A surface where long, charged side chains stand beside small alanines and glycines poses a double problem: a binder must accommodate the charges while fitting the shallow ground between them. The target here, a heavy-metal-associated domain-containing protein from an unclassified Methanoregula, offered such a surface, and the binder was a nanobody. Nothing was measured; all structures and effects came from structure prediction.

Target sequence: MTEQERNKPEPGSAGTAAMKEIVINVGGMMCGHCIKRTEAALGRLPGVTRATVSLEKKQVAVVFDPSRSSPDDMKKAIVGAGYQYLGYTGEA

Starting nanobody: QVQLVESGGGLVQAGGSLRLSCAASRSISSFLFIGWYRQAPGKQRELVADIISDGDTFYADSVKGRFTIARDNAKNTAYLQMNSLKPEDTAVYYCNARESIYSDEELWGQGTQVTVSS

In silico complex, binder last:
Amino acid sequence: MTEQERNKPEPGSAGTAAMKEIVINVGGMMCGHCIKRTEAALGRLPGVTRATVSLEKKQVAVVFDPSRSSPDDMKKAIVGAGYQYLGYTGEA
Amino acid sequence: QVQLVESGGGLVQAGGSLRLSCAASRSISSFLFIGWYRQAPGKQRELVADIISDGDTFYADSVKGRFTIARDNAKNTAYLQMNSLKPEDTAVYYCNARESIYSDEELWGQGTQVTVSS
């Protein structure tokens, strides 16, 4: 599959069937640009299609393909962005 | 149709420098990511560097300290300065712009070859 085919789901091979969702607890997110930084850090991971940050809850809900990325990859991304990884809930 | 046009690739000796440019046919100021991926023969495409809309940058570990990305929203252009080039940097480099992580709008260039000879 080429990079230009990434935006076209293939019949029977791509799509939402394998996607998982977890909620990661994140320390150190204090302001609005933390939303963009956290979304970017997670969005660089292969297979991550959604990252919804809640500054109020200090959480990010991540939808991802577990065959391409893991919660450990997300931990590295969050720590690399300068925030604290405090674990997650949900099915990974 | 919106296009990204890369330039600045070519052949260079190890230790040399190249500067890639990526010019967009329309405004990129609303795009969360603009940056470069590369793909060497027989390898998977990898993210090299990007810069997000608030100016924060990311670099792959293999290029940190050697490559610098910048974005000029007034010219709808991003630049990748590549210094201290190594044969392992040989690849086709693709400019990429993404509006968000949600796969709504993503633009790819046609790619530019960078070849680093020893």
């Amino acid at each position: 599959m080429t990079e230009q085919e990434r935006n076209k789901p293939e019949p029977g091979s791509a799509g939402t069937a394998a996607m998982k969702e977890i909620v990661i607890n994140v320390g150190g997110m204090m302001c609005g640009h933390c939303i963009k930084r956290t979304e970017a850090a997670l969005g660089r991971l292969p297979g991550v299609t959604r990252a919804t940050v809640s500054l109020e809850k200090k959480q990010v809900a991540v939808v991802f393909d577990p065959s391409r990325s893991s919660p450990d990859d997300m931990k590295k991304a969050i720590v690399g962005a300068g925030y604290q990884y405090l674990g997650y809930t949900g099915e990974a | 149709q919106v296009q990204l046009v890369e330039s600045g690739g070519g052949l260079v000796q190890a230790g040399g420098s190249l500067r890639l440019s990526c010019a967009a046919s329309r405004s990129i100021s609303s795009f969360l990511f603009i940056g470069w991926y590369r793909q060497a023969p027989g390898k998977q495409r990898e993210l090299v560097a990007d810069i997000i809309s608030d100016g924060d940058t990311f670099y792959a570990d293999s290029v940190k300290g050697r490559f610098t990305i910048a974005r000029d929203n007034a010219k709808n252009t991003a630049y990748l300065q590549m210094n201290s080039l190594k044969p392992e940097d040989t690849a086709v480099y693709y400019c990429n712009a993404r509006e968000s992580i949600y796969s709504d709008e993503e633009l790819w260039g046609q790619g530019t070859q960078v070849t680093v000879s020893s």

Numbering runs sequentially along each chain, without an antibody scheme. Every mutation was made in the binder, on the parent, meaning the best design so far.

The first design combined I52W in CDR2 with E106H in CDR3. The starting nanobody had no reliable placement, so neither old residue had known partners. Predicted affinity declined. The variant also lacked a dependable pose, leaving no contacts to explain why.

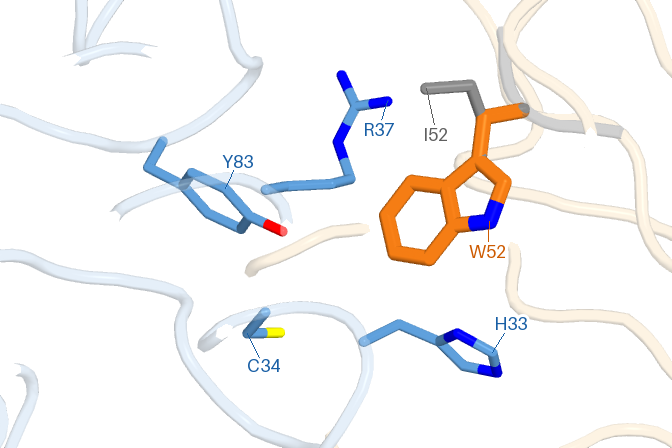
I52W near target His33, Cys34, Arg37 and Tyr83, with the old binder overlaid on the new pose (old side chain gray, new orange, target blue). In every panel, a dashed line is a polar contact in that particular model; the text counts only contacts that most of the models share.

Again from the unplaced start came I101W and E106Q, both in CDR3. Predicted affinity went up, and this design became the parent. Trp101 lay against target Glu39, Gly43 and Val48 through Ala51, while Gln106 hydrogen-bonded to the target backbone at Gly43 and Arg44. A broad indole plausibly suited that patch, though the credit could not be divided.

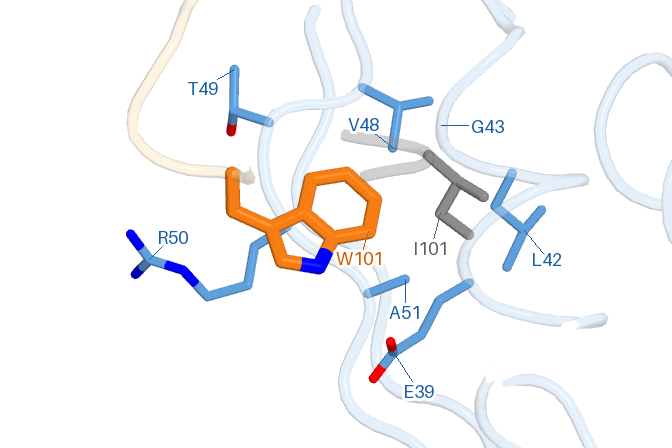
I101W, overlaid on the new pose, with target Glu39, Gly43 and Val48 through Ala51.

F33M replaced a CDR1 ring resting on target Ala40, Gly43 and Arg44, and S53T a CDR2 serine grazing target Lys36. Modelled binding was severely impaired, and the placement became uncertain. Flexible methionine may have covered those small residues less well than a flat ring, but threonine could have contributed.

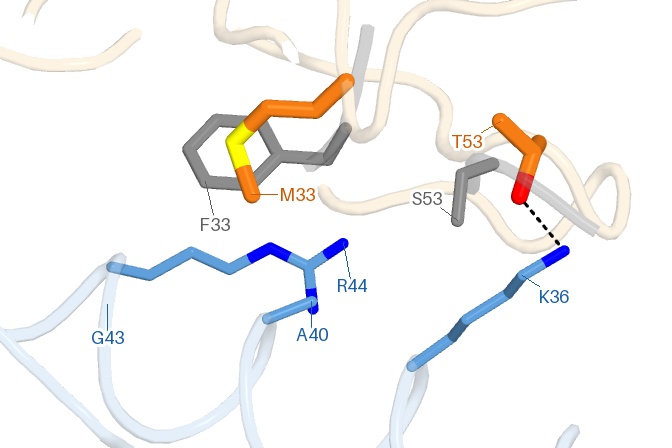
F33M and S53T with target Lys36, Ala40, Gly43 and Arg44.

F33I removed the same ring, while Q106E altered the glutamine bonded to the target backbone. Predicted binding fell steeply, with no trustworthy pose. Glutamate cannot donate a hydrogen bond to a backbone carbonyl, and isoleucine lacks an aromatic face; either might have mattered.

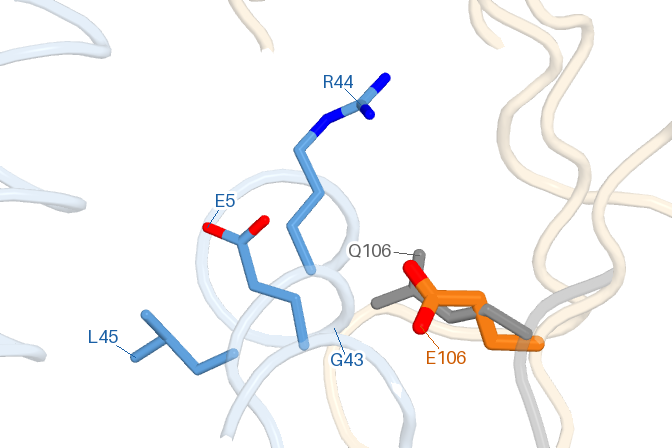
Q106E, overlaid on the earlier pose, near target Gly43, Arg44 and Leu45.

L32G removed a CDR1 leucine brushing target Glu39 and Ala40, and W101Y replaced the broadly seated indole. The model gave much looser binding and no settled placement. A smaller ring or a more flexible CDR1 could have been responsible.

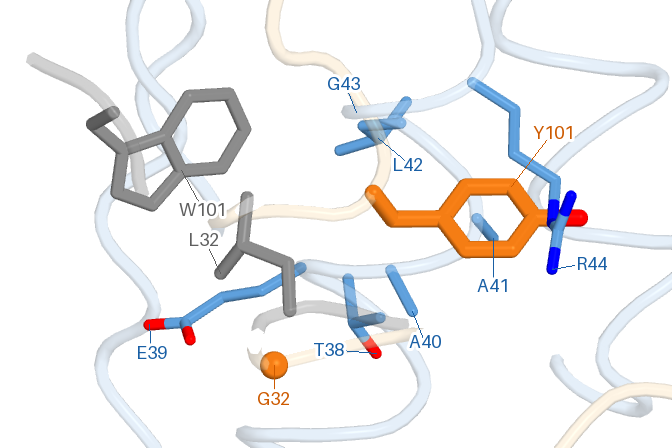
W101Y and L32G, overlaid on the earlier pose, with target Thr38 through Arg44.

W101Y was then paired with Q106E, changing both the indole and the backbone-bonding amide. The computed outcome was strongly negative, again without a reliable pose. Both CDR3 contacts were probably weakened, although neither mutation was isolated.

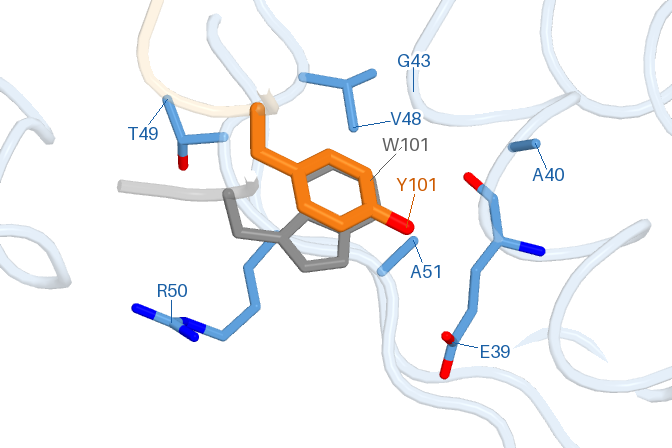
W101Y with target Glu39, Gly43 and Val48 through Ala51.

F58W alone enlarged a CDR2 phenylalanine that had no consistent target partner. Predicted affinity declined sharply and the pose became indeterminate. The contacts did not explain this.

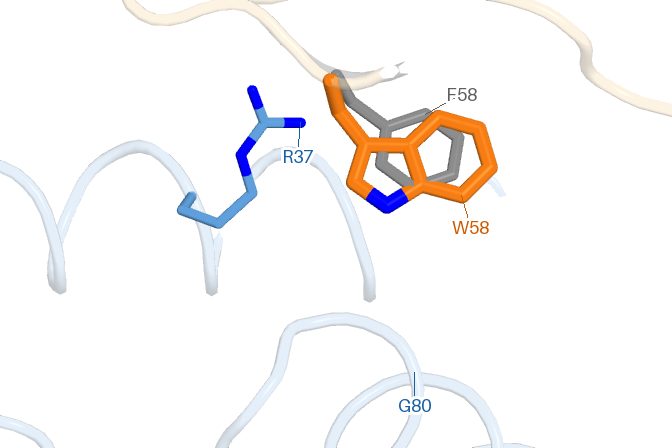
F58W, overlaid on the earlier pose, near target Arg37 and Gly80.

I52A shortened a side chain lying against target Lys36, Arg37 and Ala40, and F58R replaced the unengaged phenylalanine. Expected affinity dropped a long way, with no credible placement. Alanine may have left a gap, or the added positive charge may have been unwelcome near target Arg37.

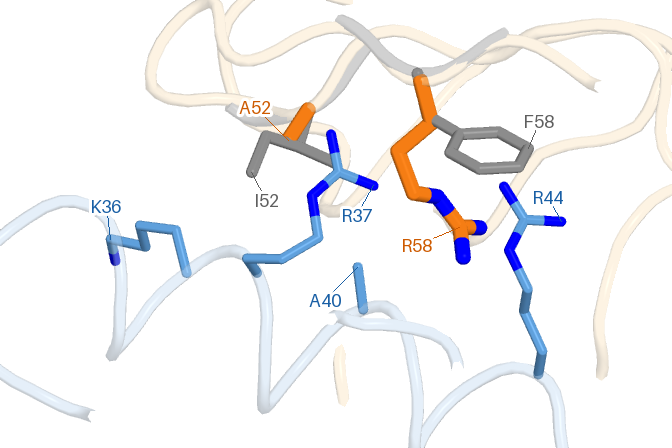
I52A and F58R, overlaid on the earlier pose, with target Lys36, Arg37, Ala40 and Arg44.

F33Y added a hydroxyl to the ring over target Ala40, Gly43 and Arg44, while T57I changed a CDR2 residue without a steady partner. Relative to the parent, predicted binding was impaired. Tyr33 kept target Ala40 and Arg44 but lost Gly43, as did binder Gln106. Ile57 skimmed target Arg37, and binder Asp56 met target His33. The hydroxyl may have fitted poorly, but it was not tested alone.

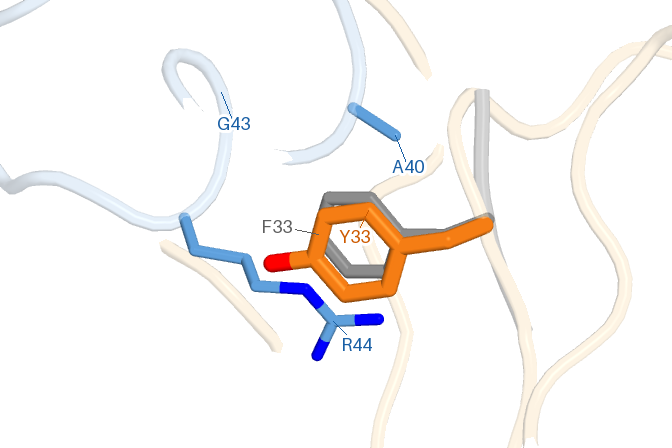
F33Y with target Ala40, Gly43 and Arg44.

In CDR3, R98L removed hydrogen bonds to the target backbone at Gly43 and Val48, and Y102P a faint contact with target Arg50. Predicted binding stayed about level, and the parent was retained. The nanobody sat differently, with Leu98 against target Gly80 and Pro102 unengaged, so this did not show that Arg98 was dispensable in the original pose.

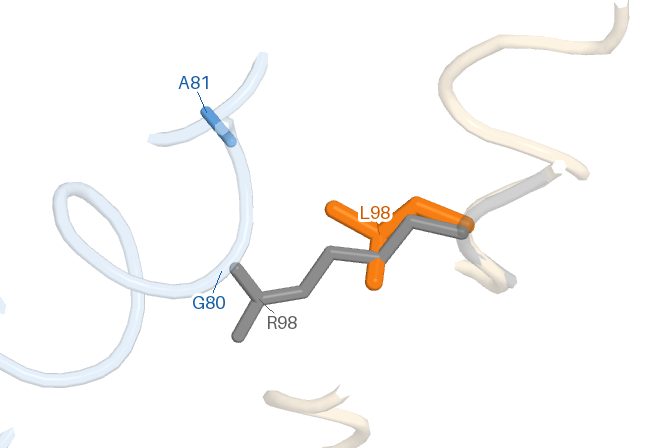
R98L, overlaid on the new pose, with target Gly80 and Ala81.

I52T alone changed the isoleucine against target Lys36, Arg37 and Ala40. The model gave much tighter binding, making this the parent. Thr52 kept target Lys36 and Arg37 and let go of Ala40. Binder Asp56 reached target His33 and Gln106 lost its bond to target Gly43, but both shifts had also accompanied the F33Y and T57I decline. More likely, a compact, partly polar side chain suited its charged neighbours.

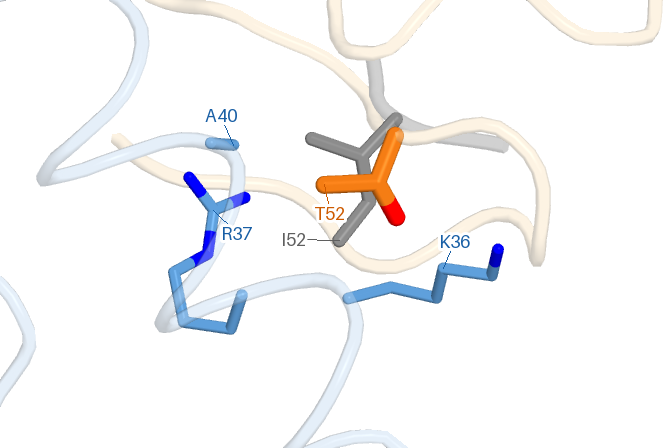
I52T with target Lys36, Arg37 and Ala40.

Y102E changed a tyrosine now without a steady partner, and Q106I the glutamine still bonded to the backbone of target Arg44. The computed outcome was positive, and both mutations were carried forward. Ile106 packed against target Arg44, while Glu102 made no lasting contact. Arginine's hydrocarbon stem can support nonpolar packing, although glutamate might also have helped by complementing the site's positive charge.

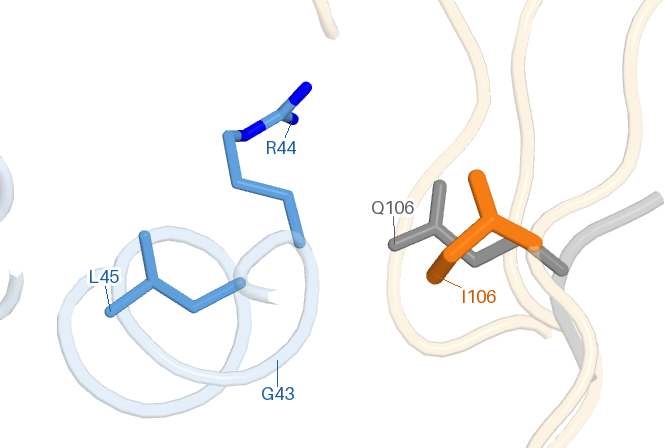
Q106I with target Gly43, Arg44 and Leu45.

S53D replaced the serine grazing target Lys36, and F58Y a ring now lightly touching target Arg37, Gly80 and Ala81. Predicted affinity declined. Asp53 nevertheless formed a salt bridge with target Lys36, while Tyr58 lost target Ala81. An exposed ion pair may not repay the cost of shedding water, though tyrosine could equally have been responsible.

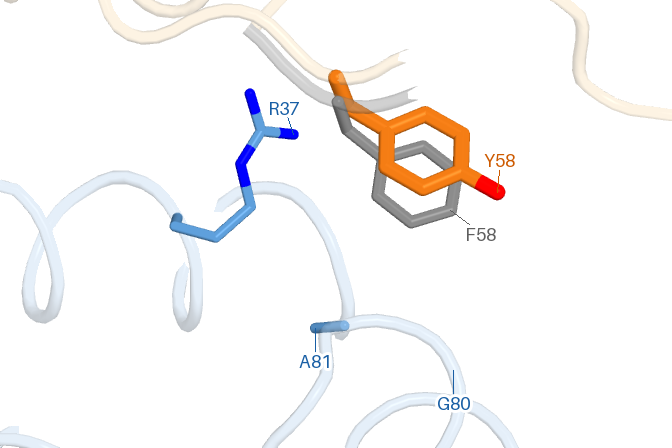
F58Y with target Arg37, Gly80 and Ala81.

F58W was tried on this parent too, replacing those light contacts. Predicted affinity held roughly steady, and the mutation was not kept. Trp58 lay against target Arg37 and hydrogen-bonded to the backbone of target Gly80. Added contacts brought no evident gain, and the contrast with the earlier F58W result suggested that the surrounding sequence mattered.

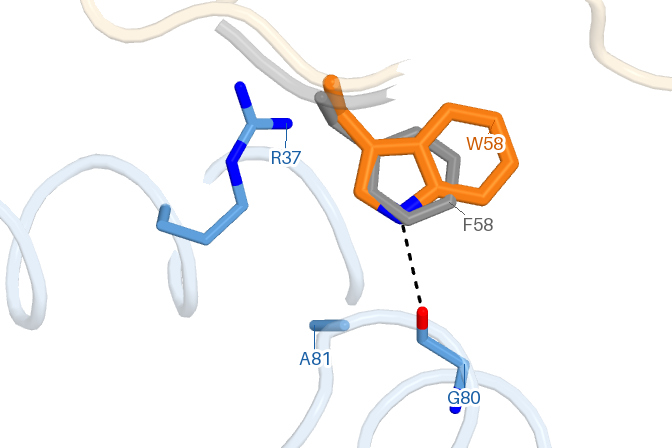
F58W with target Arg37, Gly80 and Ala81.

R98N shortened the arginine bonded to target Gly43 and Val48, while W101G removed the indole beside it. Modelled binding was greatly impaired, and no pose was dependable. Losing both reach and packing surface probably left CDR3 with little grip.

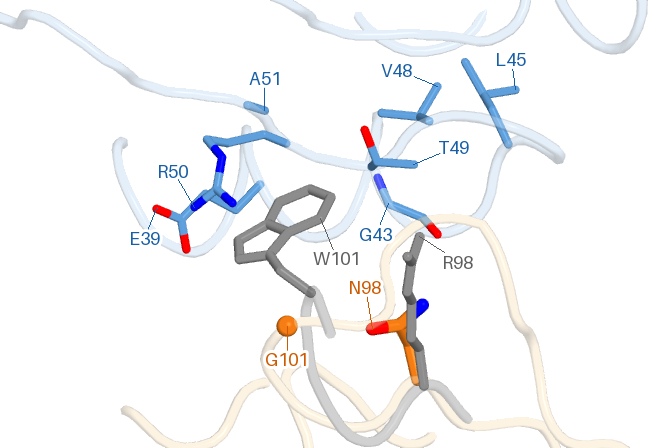
W101G and R98N, overlaid on the earlier pose, with target Glu39, Gly43 and Val48 through Ala51.

T52W replaced the threonine against target Lys36 and Arg37, and I106L the isoleucine against target Arg44. Predicted binding went far down, leaving the placement unresolved. Bulk at position 52 was a plausible cause, though the pair could not establish it.

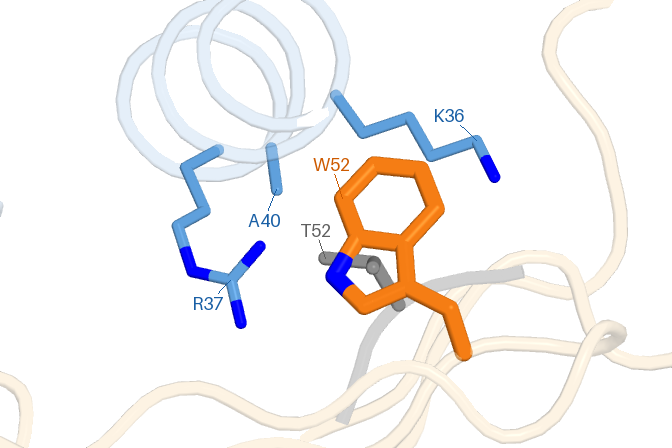
T52W with target Lys36, Arg37 and Ala40.

T52W was also made alone, at the same contact with target Lys36 and Arg37. The prediction was much looser binding. The pose shifted, carrying Trp52 onto target Ala40, Gly43 and Arg44. Binder Asp54 gained a salt bridge to target Lys36, and Phe58 settled against target Arg37 and Ala40. However, binder Phe33 lost target Ala40, Tyr37 its hydrogen bond to target Arg44, and Asp50 its salt bridge to target Arg37. The indole was apparently too large for threonine's place.

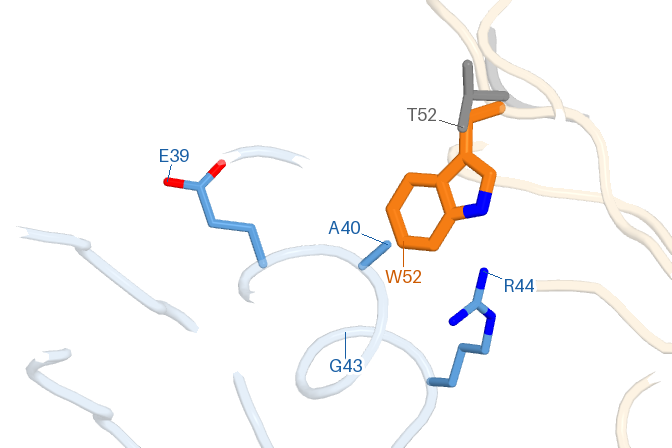
T52W, overlaid on the new pose, with target Glu39, Ala40, Gly43 and Arg44.

S53R lengthened the serine at the edge of target Lys36. The computed outcome was negative. Arg53 brought its positive charge close to that lysine, suggesting repulsion, although the earlier aspartate design showed that an opposite charge guaranteed nothing.

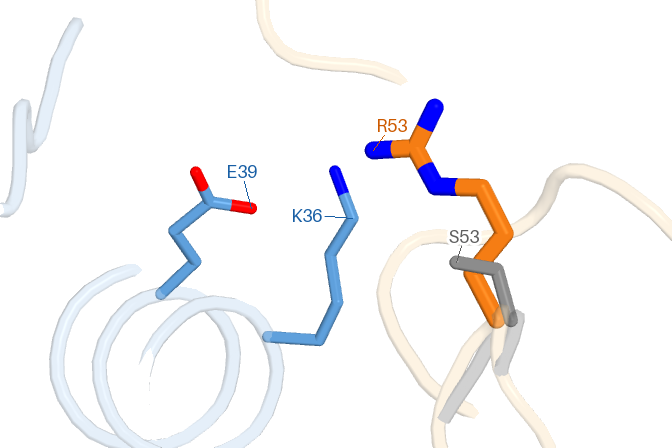
S53R with target Lys36 and Glu39.

T57D changed a threonine just reaching target Arg37, and F58W the ring brushing target Arg37, Gly80 and Ala81. Predicted affinity held about steady. Trp58 repeated its packing and backbone bond, while Asp57 only skimmed the arginine, apparently adding little.

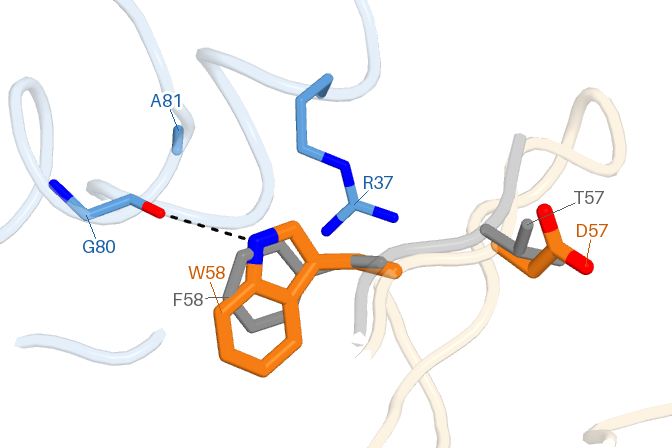
F58W and T57D with target Arg37, Gly80 and Ala81.

The best design overall carried I52T, I101W, Y102E and E106I, the last by way of glutamine. Its interface was confidently modelled, and its predicted binding far exceeded that of the start.

Final nanobody: QVQLVESGGGLVQAGGSLRLSCAASRSISSFLFIGWYRQAPGKQRELVADITSDGDTFYADSVKGRFTIARDNAKNTAYLQMNSLKPEDTAVYYCNARESWESDEILWGQGTQVTVSS

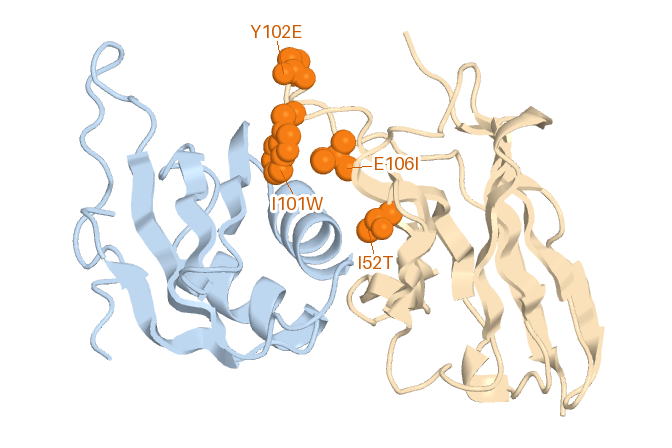
The final complex, with target pale blue, binder pale orange and side chains differing from the start as orange spheres.

The predictions favored surrounding the target's arginines with both polar and nonpolar partners. Binder Asp50 formed salt bridges to target Arg37 and Arg44, and Asp56 to target Arg37, while Asp54 and Asp56 met target His33. Target Arg44 also made hydrogen bonds with binder Tyr37 and Asn96 and packed against Phe33, Leu47 and Ile106. Of these binder positions, only 33 and 106 were varied.

The favored binder had a plain aromatic ring at 33, compact threonine at 52, backbone-bonding arginine at 98, broad tryptophan at 101 and isoleucine at 106, with the threonine best supported by a single mutation. The predictions argued against bulk at 52, positive charge at 53 and, from paired mutations only, smaller side chains at 101 or replacements for Phe33. Extra contacts at 53 and 58 brought no predicted benefit.